Designing a minibinder against holo-[acyl-carrier-protein] synthase

The target was holo-[acyl-carrier-protein] synthase from Gammaproteobacteria.

Target sequence: MAIWGLGTDIVEVARIEQSLARGNSLVKRVLTPKEQEEMTASVDEAAFLAKRFAAKEACSKAFGRGISAGLSFQHMQVVHNEYGKPEWHFTETAAQWVKEQGISGSHLSISDEKHYAVATVILETD

Starting binder sequence: DVIEEFLKILYEFVKSGDKSTLAEQIFLAEFEDFLENNKDKISDEMRKFFEEEVKIVLEFSRSQ

Predicted starting complex, target first:
């Protein structure tokens, strides 16, 4: 197994809070409908969104082609296994790139403090 | 007025000099929220004008 790609991102929660104070367009741009439901049940919506933004931006960096190349935040849904560990569910362009590039595994770690969320993504190949 | 509010959104994005993905997504979200919050004050022609200006600003920012 070899590392195919690596990405990390850090997000200041206050910037997310400021956007949420004006409306919900950032939510709609970043979160899938399922994740939007999860956010409404969360204790801290700004922290929730900051973590998901950091995760998806780190993932786009790990792919190496970014959002502007037809990859959408909607294509990279965060899900959790039975132990609560965050994992990726890729659709559309993200799923296509995974198949085309022979990516055989993916990993996601998300951490936050009061003011920041940070995420790291590793994409593996055989 | 709506034109002044729109120009402030553009100005703050350009003034920031921040080319990060987060800054772009926040800018686009704030513009979309502006359109929704002022939908009764913005004609279809004004909306198209605002959308074109946002596109131009993004293209310019990315080329820097």
């Amino acid at each position: 197994m070899a590392i195919w790609g690596l990405g990390t991102d850090i997000v200041e929660v206050a910037r997310i809070e400021q956007s949420l104070a004006r409306g919900n367009s950032l939510v709609k741009r970043v979160l899938t409908p399922k994740e939007q439901e999860e956010m409404t049940a969360s204790v801290d919506e700004a922290a929730f969104l900051a973590k998901r933004f950091a995760a998806k931006e780190a993932c786009s960096k790990a792919f190496g082609r970014g959002i502007s190349a037809g990859l959408s935040f909607q294509h990279m849904q965060v899900v959790h296994n039975e132990y609560g560990k965050p994992e990726w569910h890729f659709t559309e362009t993200a799923a296509q790139w995974v198949k085309e590039q022979g990516i055989s595994g993916s990993h996601l770690s998300i951490s936050d403090e009061k003011h920041y969320a940070v995420a790291t993504v590793i994409l593996e190949t055989d | 007025d709506v034109i002044e509010e729109f120009l402030k959104i553009l100005y703050e994005f350009v003034k920031s000099g921040d080319k990060s993905t987060l800054a772009e997504q926040i800018f686009l979200a704030e513009f979309e929220d502006f359109l929704e919050n002022n939908k009764d004050k913005i004609s279809d022609e004004m909306r198209k004008f605002f959308e074109e200006e946002v596109k131009i600003v993004l293209e310019f920012s990315r080329s820097q």

All structures and shifts in binding described here came from computation, and none from measurement.

1. Glu32Asn, in the binder's second helix, underperformed the starting design by a wide margin in silico. Glu32 had formed a salt bridge with target Arg29, and the variant could not be docked with confidence. Asparagine is shorter and uncharged, so losing that bridge was the likely cause. The starting design remained the incumbent.

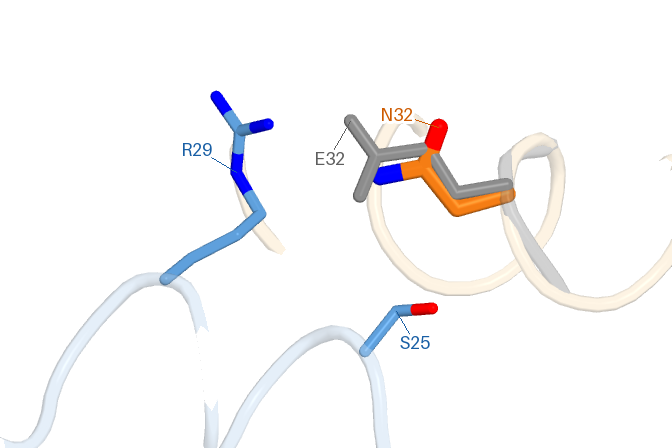
Glu32Asn laid onto the earlier pose near target Ser25 and Arg29, with the old side chain gray, the new one orange and target residues blue. Each close-up shows one of several predicted models, with close polar atoms joined by dashes; a bond that most other predictions lack is treated as absent in the text.

2. Lys19Thr, Gln25Glu and Glu30His together made binding more likely, by the model, and the variant became the incumbent. In the second helix, Glu25 turned glutamine's hydrogen bond with target Arg29 into a salt bridge while still resting against target Phe53 and Phe73. His30 stayed against target Arg22 but gave up the salt bridge there, and loop position 19 had no lasting contact in either form. The new charge pair may have helped, but the trial could not separate the changes.

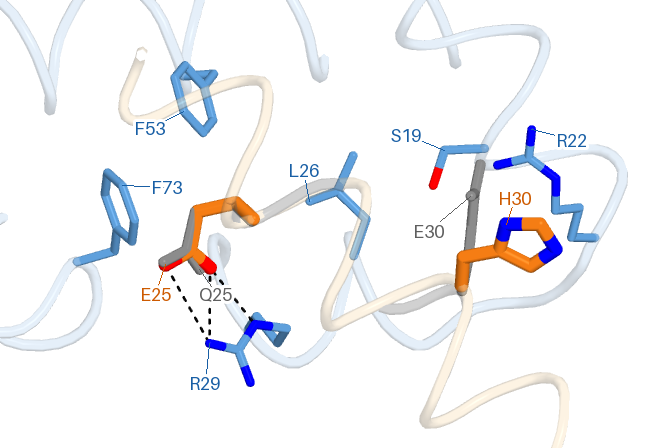
Gln25Glu and Glu30His with target Arg22, Arg29, Phe53 and Phe73.

3. Lys8Ala was expected to leave affinity about the same. Neither side chain at this first-helix position engaged the target consistently, which fitted the neutral result. The incumbent kept Lys8.

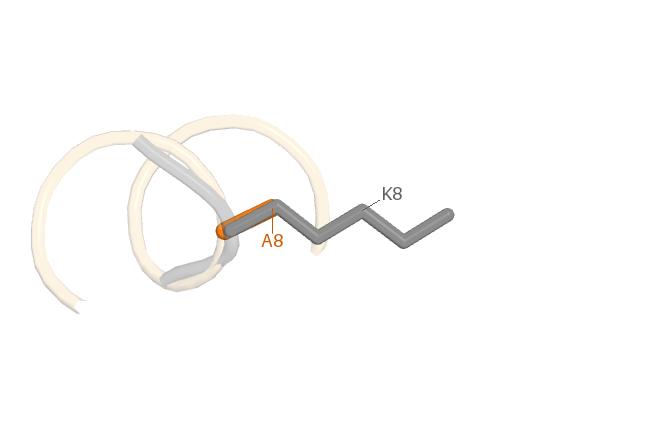
Lys8Ala, with no target residue close enough to draw.

4. Ile26Leu, Leu28Arg and Ala29His were expected to reduce affinity sharply and were discarded. In the incumbent's second helix, Ile26 lay against target Arg15, Leu28 against target Arg29, and Ala29 against target Ser25 and Leu26. The variant had no reliable placement. An arginine facing another arginine could have been repelled, and histidine may have crowded the alanine's site, but neither effect was isolated.

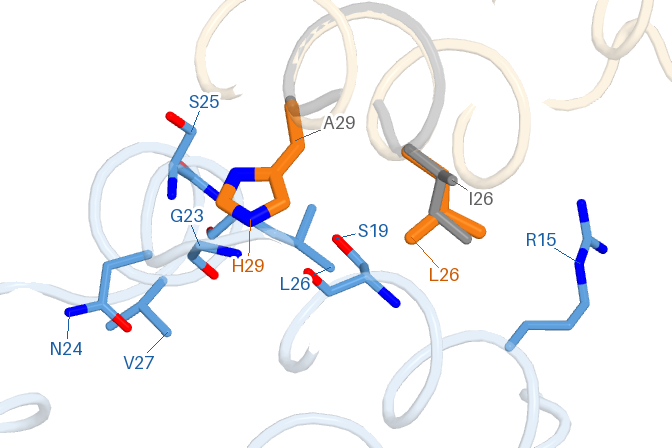
Ala29His and Ile26Leu laid onto the earlier pose near target Arg15, Ser25 and Leu26.

5. Phe60Trp performed on a par with the incumbent in silico. This third-helix position made no regular contact with the target before or after, so the larger ring apparently had nothing to add. Phe60 stayed.

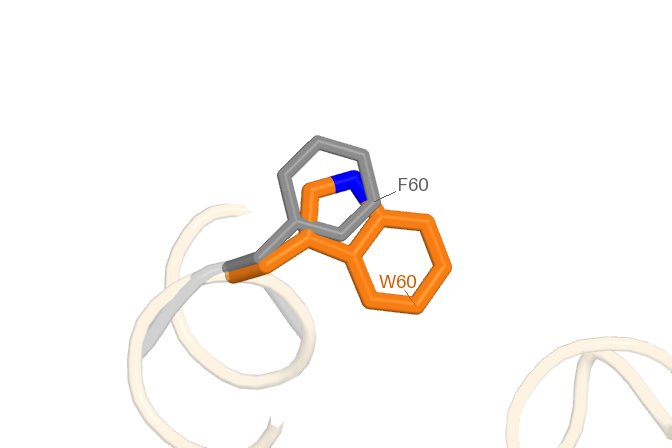
Phe60Trp, with no target residue within drawing range.

6. Glu25Pro, Glu32Leu and Asp33Glu left the binder far less likely to bind, by the model, and were dropped. The predicted complex was uncertain. The changes removed both acids that paired with target Arg29 and introduced a proline, which tends to disrupt helices. They also lengthened Asp33, which had nestled against target Arg22, Gly23 and Ser25, hydrogen bonding to the backbone of target Asn24 and Ser25 and to the serine's side chain. Any of these could have contributed.

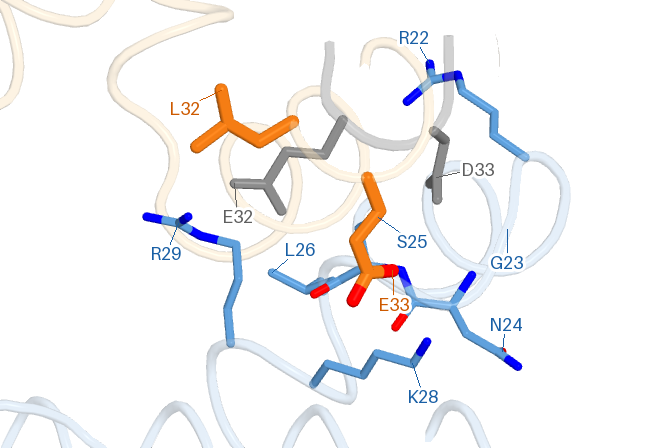
Asp33Glu and Glu32Leu laid onto the earlier pose near target Arg22, Asn24, Ser25 and Arg29.

7. Asp18Trp, Glu25Asp and Leu28Asp greatly underperformed in silico, and the incumbent stood. No dependable binding arrangement emerged. Tryptophan could not reproduce the salt bridge from loop residue Asp18 to target Arg15. Aspartate at 25 kept the charge but had less reach toward target Arg29, Phe53 and Phe73, while aspartate at 28 removed a nonpolar surface from beside that arginine. The individual costs remained unknown.

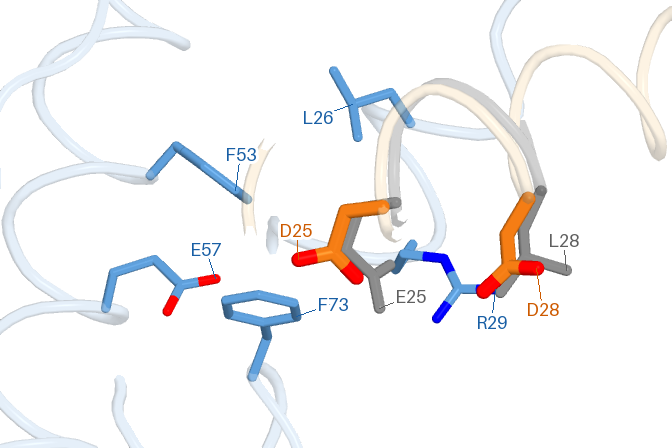
Glu25Asp and Leu28Asp with target Arg29, Phe53 and Phe73.

8. Asp33Ser was expected to reduce affinity greatly and was not kept. The model could not settle on a position for the binder. Serine is shorter and neutral, and probably could not sustain the aspartate's hydrogen bonds to target Asn24 and Ser25. Backbone amides near the start of a helix are generally good partners for a carboxylate.

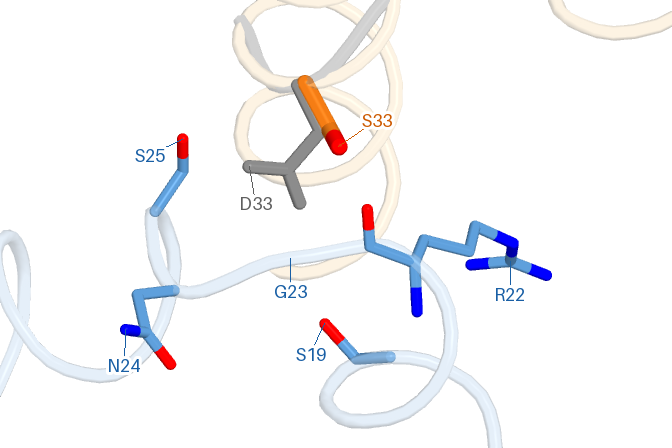
Asp33Ser laid onto the earlier pose near target Arg22, Gly23, Asn24 and Ser25.

9. Leu7Lys outperformed the incumbent in silico and replaced it. Neither leucine nor lysine at this first-helix position held a contact with the target, so the contacts did not explain the gain. An effect on the binder's own fold or surface charge was possible.

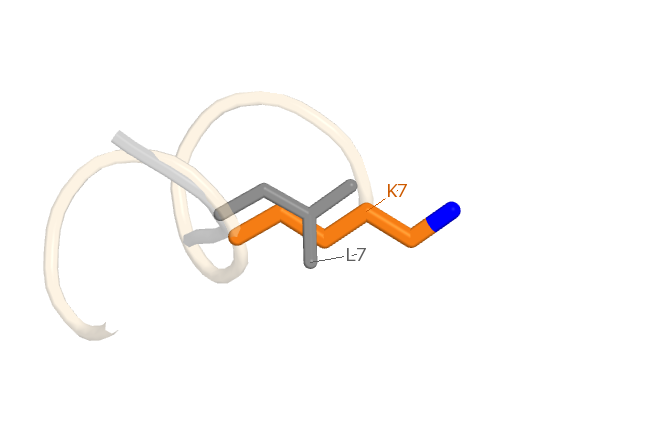
Leu7Lys, with no target residue near enough to show.

10. Ala29Gly made the binder much less likely to bind, by the model. Alanine's methyl group had sat against target Ser25 and Leu26, whereas glycine only grazed those residues and target Arg29. Removing the methyl probably left a gap, and glycine may also have loosened the helix. Ala29 was retained.

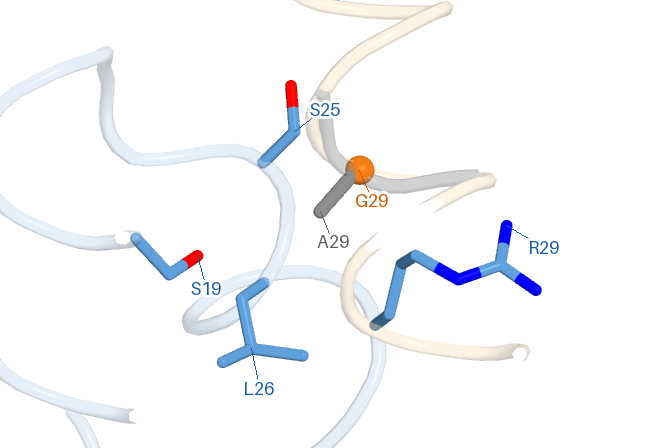
Ala29Gly with target Ser25, Leu26 and Arg29.

11. Ile3Glu, Ser20Thr and Ile26Leu were expected to enhance affinity, and all were carried into a new incumbent. Position 3, in the first helix, had no persistent target contact either way. In the loop, Thr20 lost serine's faint contact with target Arg15, while binder Leu26 leaned on that arginine as isoleucine had. These small differences did not account for the gain. The result did suggest that Ile26Leu had not been the main problem in trial 4.

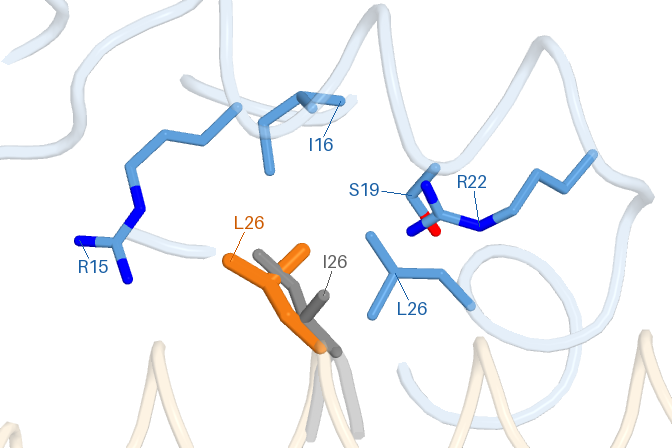
Ile26Leu with target Arg15, Ile16, Ser19 and Arg22.

12. Asp33Asn underperformed the incumbent in silico and was set aside. Asparagine kept the packing and the hydrogen bonds to the backbone of target Asn24 and Ser25, but lost the bond to the serine's side chain. Binder Glu32 gained a hydrogen bond to that serine instead. Since asparagine closely matches aspartate in shape, the result suggested that the carboxylate itself mattered.

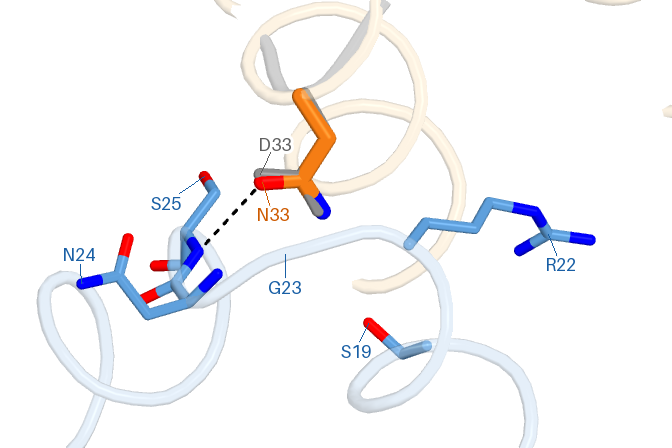
Asp33Asn with target Arg22, Gly23, Asn24 and Ser25.

13. Asp33Glu, now on its own, was expected to reduce affinity substantially. Glutamate preserved the aspartate's contacts and even added a salt bridge with target Arg22, but binder Asn37 lost its hydrogen bond to that arginine's backbone. The extra methylene may have pushed this end of the helix out of its best position. Charge alone seemed insufficient, and Asp33 stayed.

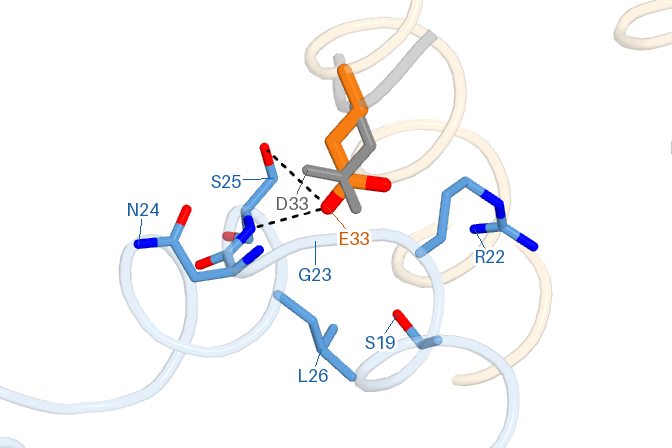
Asp33Glu with target Arg22, Gly23, Asn24 and Ser25.

14. Leu22Phe, Leu28Lys and Glu32Gln gave a variant far less likely to bind, by the model, and were rejected. In the second helix, Phe22 kept leucine's contacts with target Arg15 and Phe53 and also reached target Val11 and Ile16. However, Lys28 put a positive charge beside target Arg29, and Gln32 lost the salt bridge to it, merely brushing target Ser25. Poorer electrostatics around the arginine offered a plausible explanation, leaving the value of Phe22 unresolved.

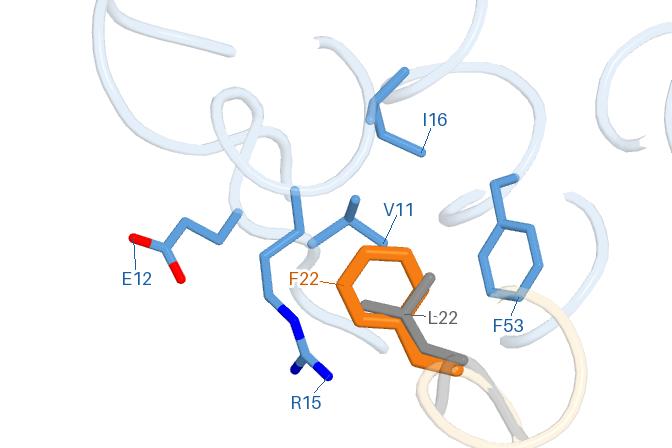
Leu22Phe with target Val11, Arg15, Ile16 and Phe53.

15. Ala23Leu, Leu26Gln and Asp33Met, all in the second helix, underperformed heavily in silico and were not adopted. The variant yielded no trustworthy complex. Ala23 had only skimmed target Arg15, and binder Leu26 had given that arginine a nonpolar surface to lie on. Methionine could not replace aspartate's hydrogen bonding with target Asn24 and Ser25, a likely cost given the earlier trials at 33, though the other changes may have added to it.

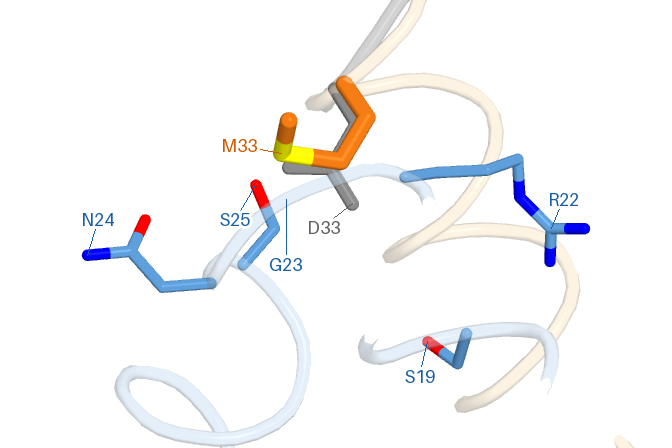
Asp33Met laid onto the earlier pose near target Arg22, Asn24 and Ser25.

16. Thr21Ile, Leu22Val and Ala29Leu were expected to reduce affinity severely, so the incumbent was unchanged. The binder's placement became uncertain. Isoleucine lacked the hydroxyl with which Thr21, in the second helix, had bonded to target Glu57, and valine offered less reach toward target Arg15 and Phe53. Leucine may have been too large for the space beside target Ser25 and Leu26. No single change could be blamed.

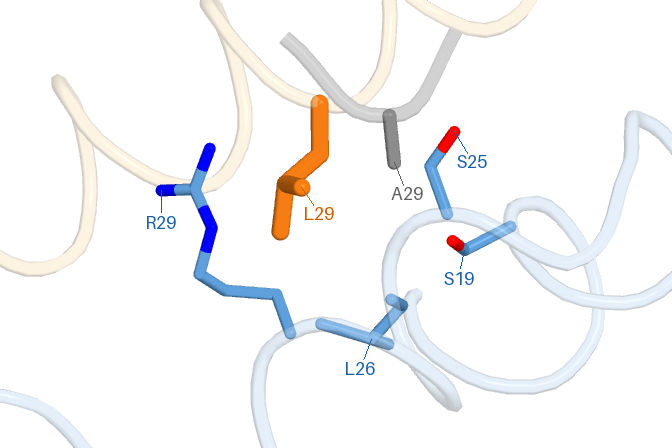
Ala29Leu with target Ser25, Leu26 and Arg29.

17. Glu25Trp made binding much less likely, by the model. Tryptophan lay against target Arg29, Phe53, Ile67 and Phe73 and hydrogen bonded to target Glu57, but the salt bridge with the arginine was gone. Binder Thr21 also lost its bond to target Glu57, and binder Leu28 its contact with target Arg29. The large ring apparently won its contacts at its neighbors' expense, and Glu25 was kept.

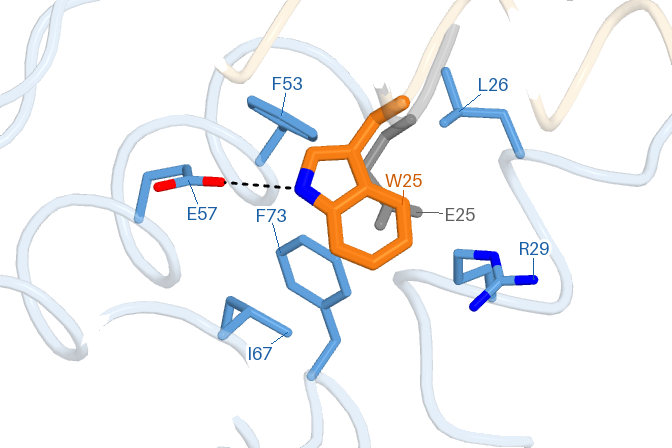
Glu25Trp with target Arg29, Phe53, Glu57, Ile67 and Phe73.

18. Ala29Val fell far short of the incumbent in silico and was discarded. Valine still touched target Ser25 and Leu26, and binder Leu26 gained contacts with target Leu26 and Phe53. Yet binder Thr21 came away from target Glu57, and binder Leu22 from target Arg15. The branched side chain probably shifted the helix. Taken with the glycine result, this pointed to a site sized for a methyl group.

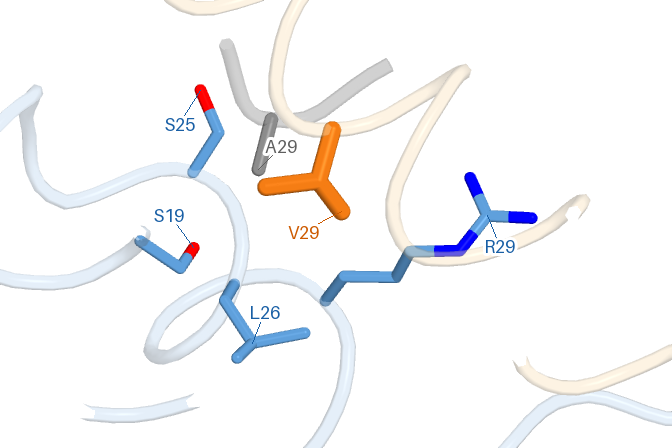
Ala29Val with target Ser25, Leu26 and Arg29.

19. Asp33Ser, repeated on the newer incumbent, was again expected to reduce affinity greatly and was not kept. This time the contacts could be read. Serine touched target Arg22 and bonded to its backbone, while binder Asn37 lost its own bond there. The hydrogen bonds to target Asn24 and Ser25 disappeared, supporting the idea that serine could not stand in for aspartate.

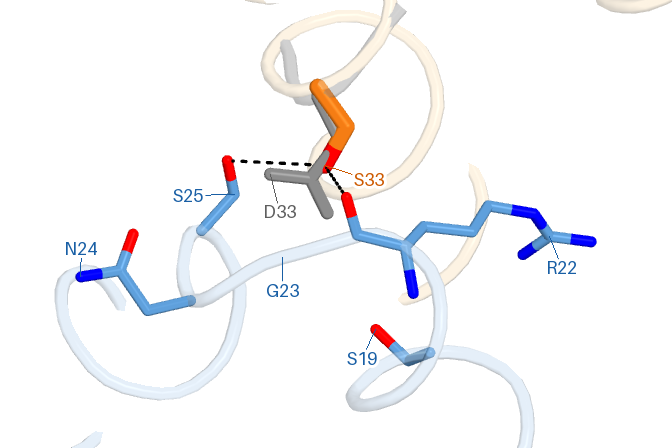
Asp33Ser with target Arg22, Gly23, Asn24 and Ser25.

The best design overall was the incumbent from trial 11, carrying Ile3Glu, Leu7Lys, Lys19Thr, Ser20Thr, Gln25Glu, Ile26Leu and Glu30His. It far outperformed the starting design in silico, and its interface was predicted with confidence.

Final binder sequence: DVEEEFKKILYEFVKSGDTTTLAEELFLAHFEDFLENNKDKISDEMRKFFEEEVKIVLEFSRSQ

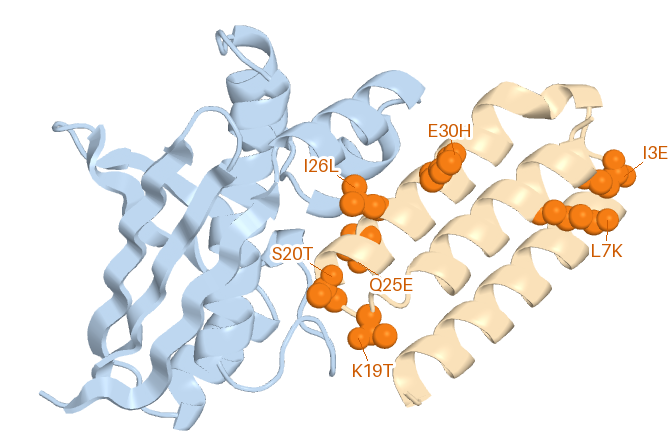
The whole final complex, with the target pale blue, the binder pale orange and side chains that differ from the start as orange spheres.

The predictions favored a binder whose second helix presented acidic and nonpolar side chains to an arginine-rich face of the target. Target Arg29 was best met by binder Glu25 and Glu32, with Leu28 alongside. Binder position 33 called for aspartate, whose length and charge seemed to suit target Asn24 and Ser25, and position 29 called for alanine against target Ser25 and Leu26.

The other interface positions were never changed alone, so their preferences were less certain. Binder Asp18 paired with target Arg15, Thr21 supplied a hydroxyl to target Glu57, and the leucines at 22 and 26 lay against target Arg15, the former also meeting target Phe53. Binder His30 and Asn37 hydrogen bonded to target Arg22, the latter through the arginine's backbone.

The predictions argued against removing the acids around target Arg29 or placing a positive charge beside it. They also disfavored proline or tryptophan at binder position 25, anything tried that was larger or smaller than alanine at 29, and even close relatives of aspartate at 33. Added contacts were a poor guide when they displaced existing ones.